Redesigning a nanobody against a stress-response A/B barrel protein

The target is a stress-response A/B barrel domain-containing protein from Bacteroidota: MPQNYFMVRHIVFLKYQGLLNQADQDEVVREVKSQLELLPAIIPGIDFFEVHHVLPIDGSSPDLVIVSEFADMDALKAYLFHPAHLAFVEWNKDKCPKIAAADSLI

The starting binder is a nanobody, numbered sequentially along its chain: QLQLVESGGGLVQAGGSMRLSCAASGSGIALADGWHRQAPGKQRELVAAINSDATKYDDSVKGRFTISRDNTKNTVYLQMNSLKVEDTAVYYCARNVRYDGRTKTYWGQGTQVTVSS

Co-folded model of the target and the binder:
């Protein structure tokens, strides 16, 4: 087995769970995306970070997907527990909370 | 592939103003920019961040500092007003860039800001 140089891919699905009408919901989703997209300029140790609108196939589809990559699990943990990430999670809890996440070696 | 060079630092009296610049050279599309600072004996902390849609400021600088971007000059600025001795630090810029289907964050080497009483 070659030496393990695998990176960690961290994928998160977010779904709006508020009570606003569709137009106001779309604005909240865009705001959440924009706030997420600041994080790579705030938090060191992120090797890849993109946020995408999810195509609405049915009512169970999430609204946003975060695709991110880190050098190793320690880098992922540093991101997860970074104060700016924790502040985002708190700010986002009544907007587009996480509904699923997955981590894999790549 | 991308270099960031900070400039504009130096010595300033408390209550004064200073503008920092972060010139980027190299390839890629800028997605987000930030200014961070590190005071002696302290960890690097966020000062301000900006992308096409949003800005974010640390509470200690709100109302005094303004981050801005000039895409025609590929430069990010930090306007610092009402400076305090506590703002003394090395200031670093950061840029998240998309190039060839990947994203990566680059950091400058820093510029010293010293605020005297």

The site combines a helical stretch of the target, exposing S34, E37, L38, P40, A41 and I42, with the following loop and a strand bearing F48, F49 and E50. The binder's CDR2 lies against the helix, while its framework residues H36 and L46 meet target I42. CDR3 follows the strand, with R98 and R102 forming salt bridges to target E50 and E69, respectively. Every structure and binding outcome here is computed rather than measured.

Each step makes substitutions in the binder and is compared with the parent sequence, the best design so far.

The first step, G34→W/I50→F/T55→M, is expected to lower affinity sharply. In the parent, G34 in CDR1 grazes target A41, and I50 and T55 in CDR2 graze target L38. With all three enlarged, the binder has no reliable placement, so light contact may not mean room to spare.

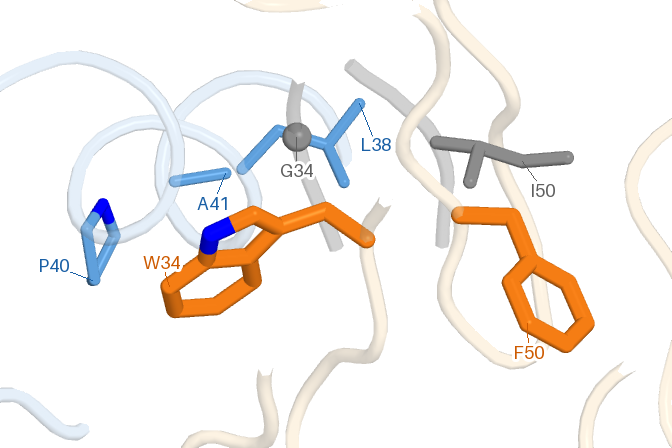
G34→W and I50→F near target L38, P40 and A41, with old side chains gray, new ones orange and target residues blue. Each close-up shows one of several predicted models, with close polar atoms joined by dashes; a bond that most other predictions lack is treated as absent in the text.

The N51→Y/D53→L/G101→M variant is predicted to bind far worse. Binder N51 hydrogen-bonds to target S34 and rests on L38, binder D53 sits near the like charge of target E37, and G101 in CDR3 skims the strand. No convincing complex emerges, and any relief from removing the acid is perhaps outweighed by the added bulk.

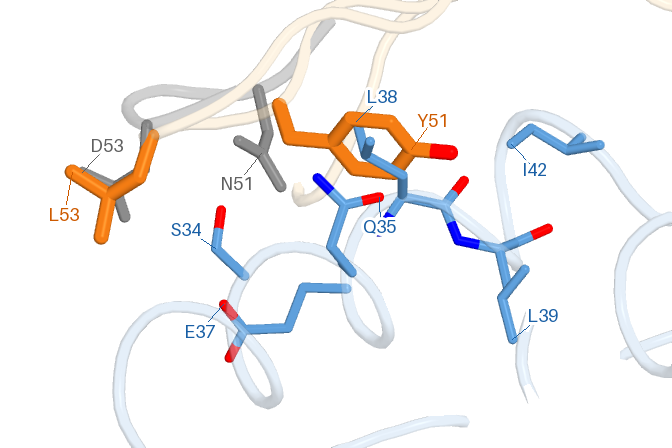
N51→Y and D53→L, overlaid on the parent's pose, near target S34, E37 and L38.

Following I50→W/A94→F/T105→M, computed affinity falls steeply. Large rings replace side chains that brush target L38 and A41, and methionine lacks the hydroxyl that T105 in CDR3 offers the backbone of target P40. Crowding is plausible, but the variant's position is too uncertain to confirm it.

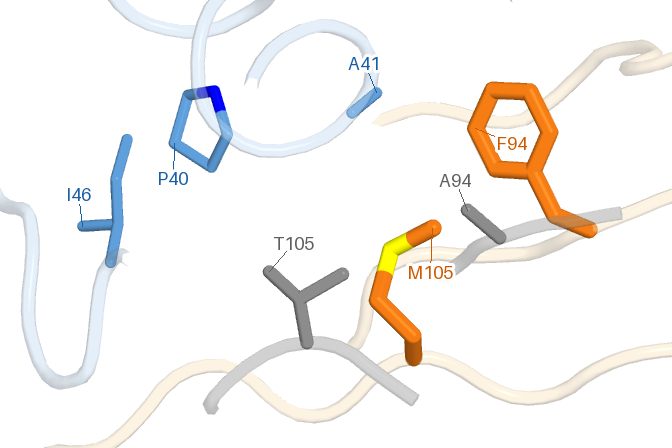
T105→M and A94→F beside target P40, A41 and I46.

The A32→S/D33→R/R98→Y variant shows greatly reduced predicted binding. The two CDR1 residues touch the helix only lightly in the parent, whereas R98 pairs with target E50. Tyrosine cannot keep that salt bridge, though without a dependable pose the CDR1 changes remain suspects too.

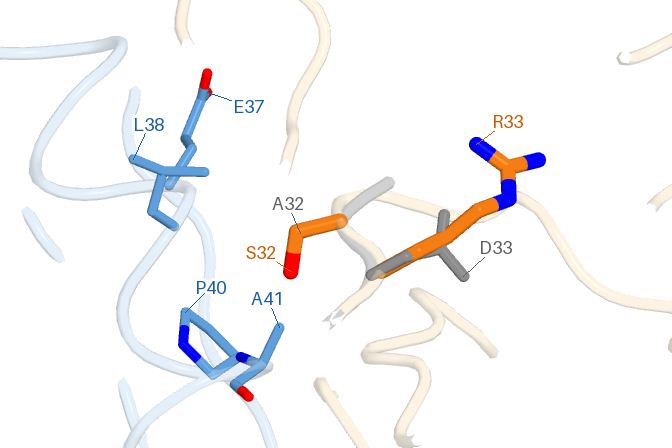
A32→S and D33→R, superimposed on the parent's pose, near target E37, L38 and A41.

D33→Y/N51→S/T105→R is expected to lower affinity. It puts a ring beside target A41, shortens the partner of target S34 and brings a long cation to the backbone of target P40. The complex is poorly defined and the effects cannot be separated. The starting design is still the parent.

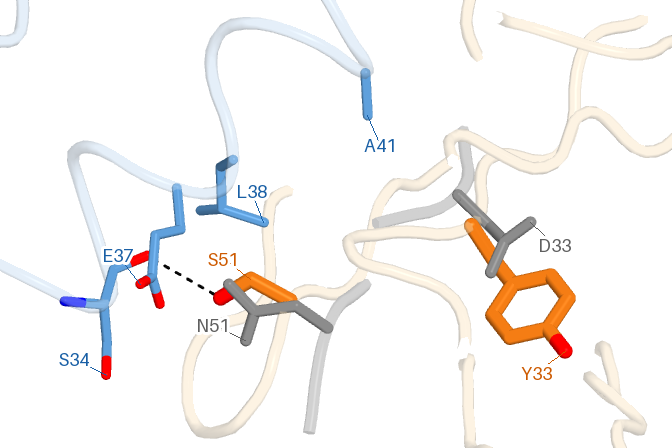
N51→S and D33→Y with target S34, E37, L38 and A41.

The D33→G/N51→S/D53→E variant is predicted to bind better and becomes the parent sequence. Binder S51 keeps the hydrogen bond to the backbone of target S34 and lies against E37 and L38. Binder E53 escapes the close approach to target E37, brushing R30 and S34 instead, while G33 still only grazes target A41. Elsewhere, binder A54 settles onto the helix and T103 pairs backbone to backbone with target F49. Less bulk and less repulsion may let the binder seat more closely, but no one substitution can take the credit.

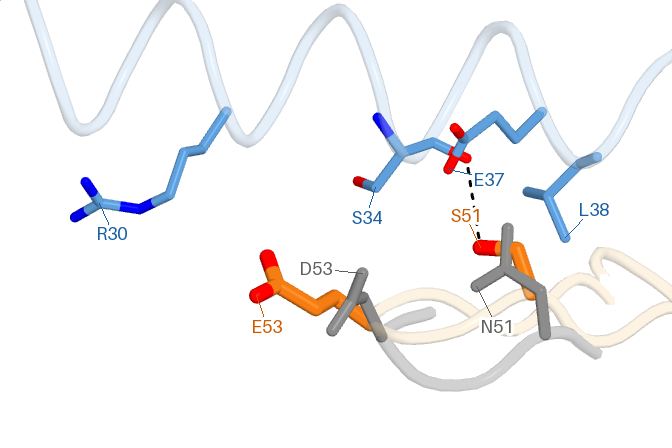
N51→S and D53→E among target R30, S34, E37 and L38.

With G33→L/G34→M/N96→I, modelled affinity drops heavily. Both CDR1 glycines lie by target A41, and N96 in CDR3 rests on target P40. The variant finds no settled position, suggesting that this part of the helix leaves little space for larger hydrophobic groups.

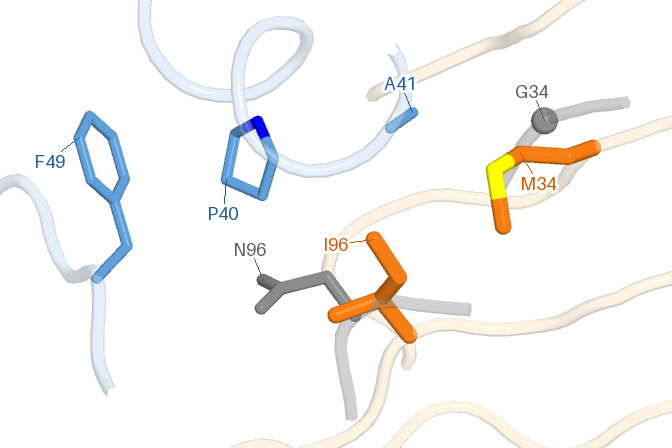
N96→I and G34→M near target P40, A41 and F49.

The I50→M/K56→F/T103→N variant shows reduced predicted binding. M50 remains marginal at target L38, and F56 loses the lysine's contact with target I42. N103 still hydrogen-bonds to target F49 and E50, but gives up the main-chain pairing and the packing against F48. The losses at either the helix or the strand could be responsible.

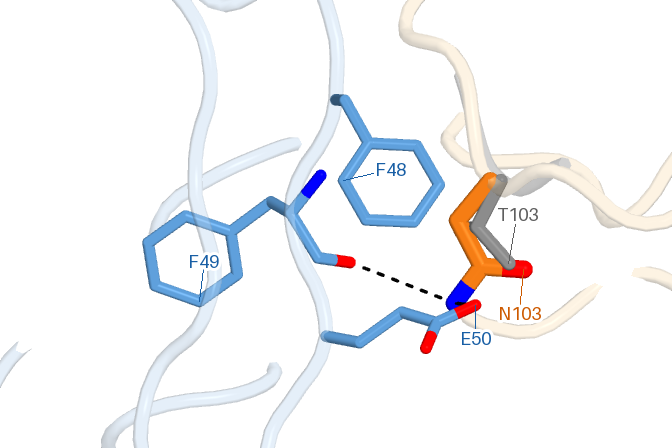
T103→N against target F48, F49 and E50.

S51→D/A94→L/K104→F is expected to weaken binding greatly, and yields no trustworthy pose. Aspartate puts a negative charge where the serine lies against target E37, so repulsion is a reasonable guess. The CDR3 changes, at positions that skim target A41 and D47, may also contribute.

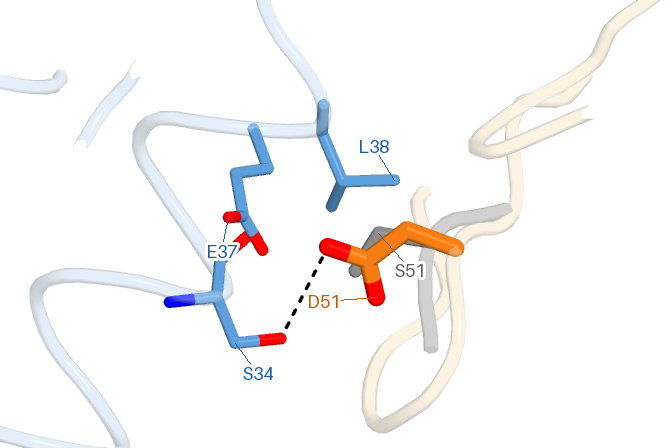
S51→D beside target S34, E37 and L38.

The A30→I/R98→K/T103→S variant binds better in the prediction, and all three substitutions carry forward. I30 in CDR1 makes no lasting contact, K98 preserves the salt bridge to target E50, and S103 hydrogen-bonds to target F49 and E50. The surroundings adjust: binder S52 bonds to target E37, A94 meets target A41, and N96 reaches the backbone of target F49, while T105 releases the backbone of target P40. The gain may come from this general resettling.

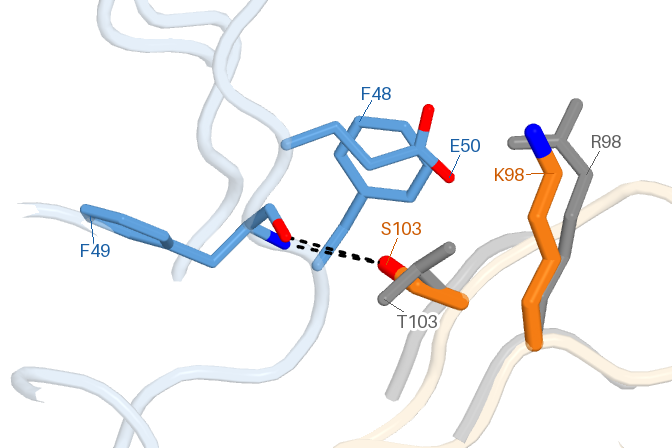
T103→S and R98→K along target F48, F49 and E50.

After S103→D alone, computed affinity decreases sharply. The aspartate still contacts the strand and pairs with the backbone of target F49, but it sets a carboxylate beside target E50, where serine had a hydrogen bond. Repulsion between the acids is the likely cost.

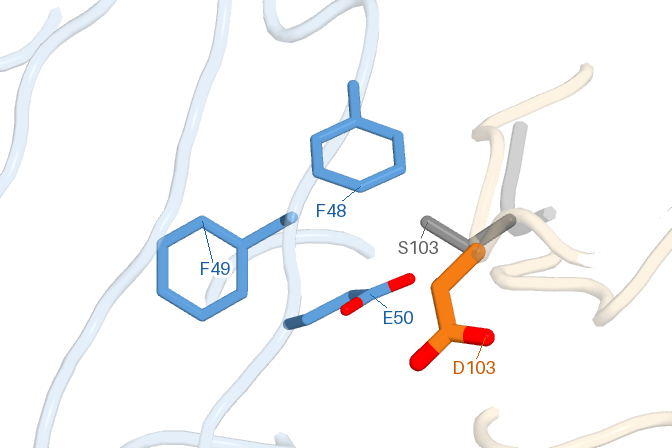
S103→D with target F48, F49 and E50.

The T105→V variant shows improved predicted binding and becomes the parent sequence. The outgoing threonine lies on target I46 and hydrogen-bonds to its backbone. Valine has nearly the same shape, with a methyl for the hydroxyl, and keeps only the packing; binder S103 also loses its bond to the backbone of target F49. A compact nonpolar group beside the isoleucine is apparently worth more than those bonds, perhaps because burying a hydroxyl means stripping away its water.

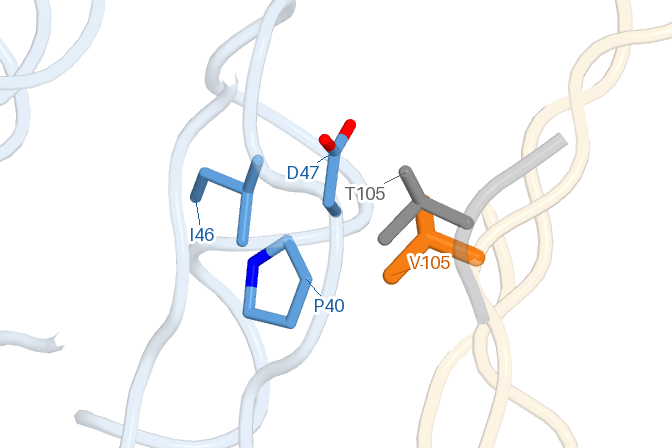
T105→V near target P40, I46 and D47.

I50→R/A54→S/N96→F is expected to lower affinity substantially. R50 still only brushes target L38, and S54 gains a hydrogen bond to target S34. F96 lies against target P40 and F49 but cannot make the asparagine's bond to the F49 backbone. That loss or the new charge may matter, although the contacts do not readily explain so large a fall.

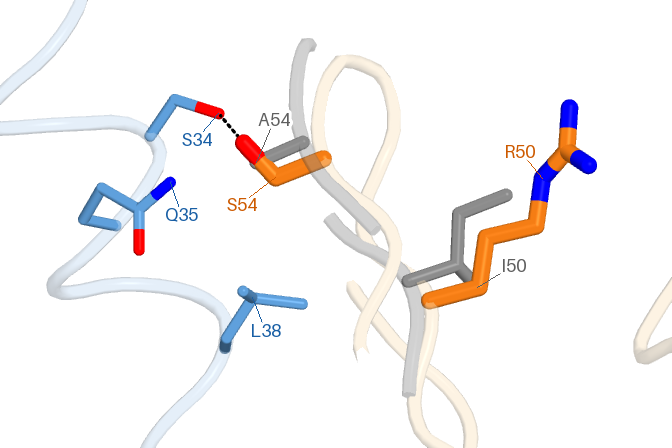
A54→S and I50→R beside target S34, Q35 and L38.

The S51→K variant is predicted to bind far worse. Lysine might seem a natural partner for target E37, yet the binder can no longer be placed with confidence. Serine's bond to the backbone of target S34 holds it close to the helix, so fit probably matters more here than complementary charge.

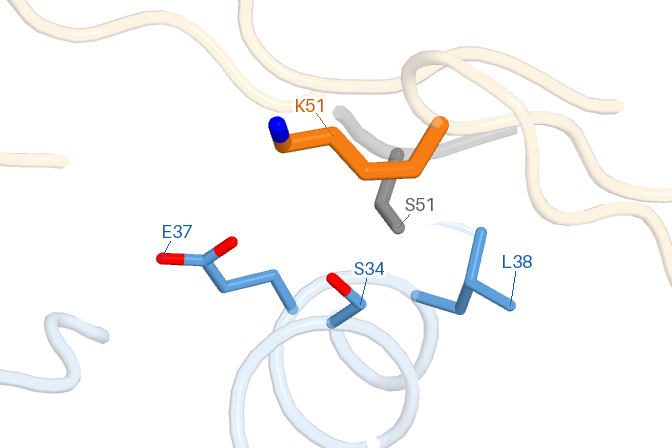
S51→K with target S34, E37 and L38.

Following S52→A/K56→F/A94→K, modelled affinity decreases. In this parent, S52 and K56 make only glancing contacts with the helix, as do their replacements. K94 adds hydrogen bonds to the backbone of target P40 and I43, but binder H36 loses its packing on target I42, and W107 leaves target P44. The long side chain may be propping the framework away.

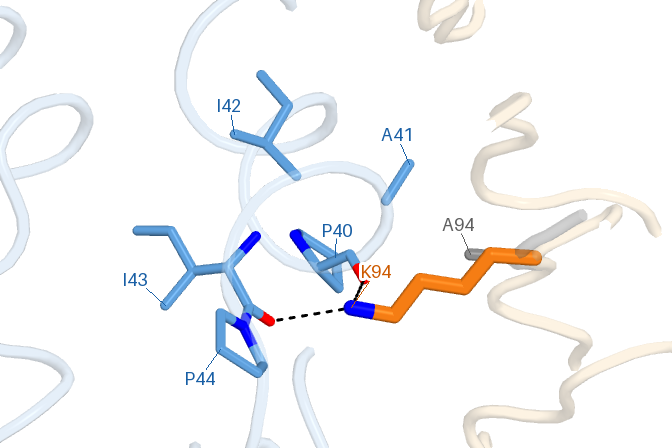
A94→K beside target P40 through P44.

The L31→D/N96→S/R102→L variant shows much weaker predicted binding. D31 in CDR1 loses the leucine's faint contacts, and S96 no longer bonds to the backbone of target F49. L102 still covers target F48 but cannot pair with E69, and the salt bridge from binder K98 to target E50 goes too. Losing these polar anchors together probably explains the drop.

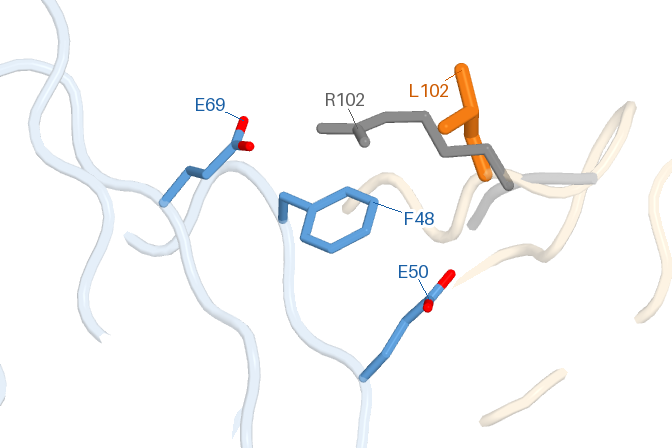
R102→L among target F48, E50 and E69.

A49→L/E53→R/S103→K is expected to reduce affinity severely, and gives no well-defined complex. Binder A49 already lies against target I42, so leucine may crowd it. R53 brings a positive charge near target R30, and K103 may be too long to keep serine's close fit with target E50. Any of these could be at fault.

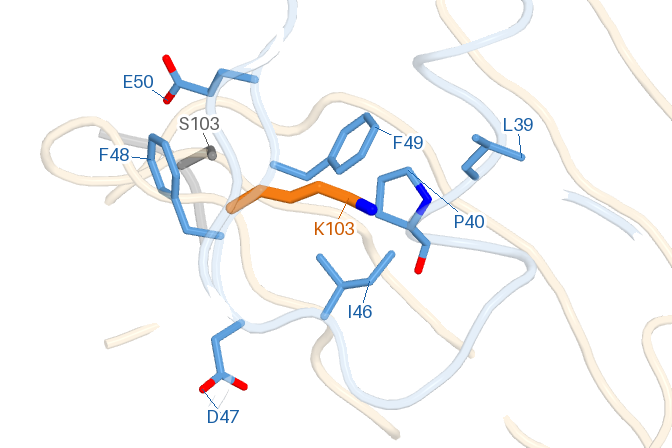
S103→K, overlaid on the parent's pose, near target F48, F49 and E50.

The G33→Y variant binds far worse in the prediction. Tyrosine grazes target A41 just as glycine does, and binder S103 even gains packing on target F48, so the contacts do not explain the result. CDR1 may benefit from glycine's small size or backbone freedom.

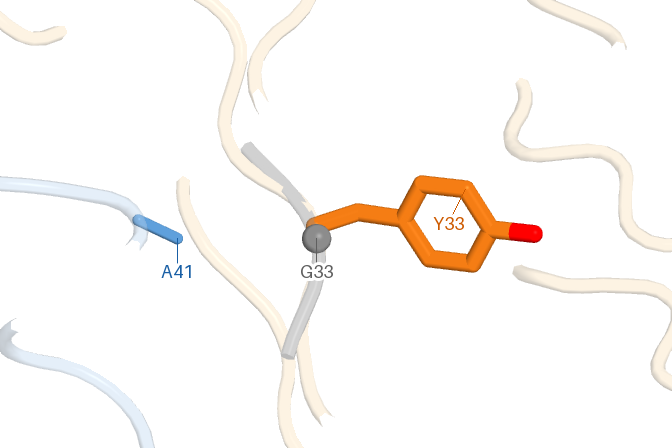
G33→Y next to target A41.

The best design overall carries A30→I/D33→G/N51→S/D53→E/R98→K/T103→S/T105→V. It is predicted to bind far better than the start, with a confidently modelled interface.

Its sequence is: QLQLVESGGGLVQAGGSMRLSCAASGSGIILAGGWHRQAPGKQRELVAAISSEATKYDDSVKGRFTISRDNTKNTVYLQMNSLKVEDTAVYYCARNVKYDGRSKVYWGQGTQVTVSS

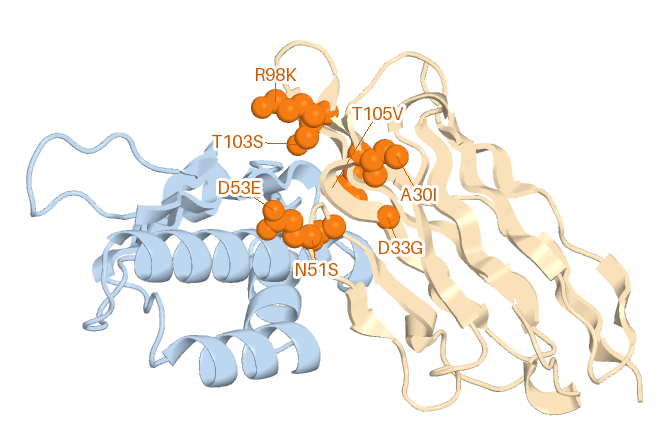
The whole final complex, with the target pale blue, the binder pale orange and side chains that differ from the start as orange spheres.

Against this target's helix, the predictions favor small binder side chains: serine at 51 to bond with the backbone of target S34, alanines at 49, 54 and 94 against target I42, L38 and A41, and glycines at 33 and 34. Framework H36, L46 and W107 complete the surface around target I42 and P44, and a compact hydrophobic valine at 105 suits target I46. Along the strand, they favor neutral hydrogen-bonding residues at binder 96 and 103, with positive charges at 98 and 102 for target E50 and E69.

The clearest things to avoid, each tested alone, are aspartate at binder 103, lysine at 51 and tyrosine at 33. Apart from these and valine at 105, the preferences rest on grouped substitutions or modelled contacts and are less certain. Taken together, the predictions favor a close fit of modest side chains over filling every light contact with something larger.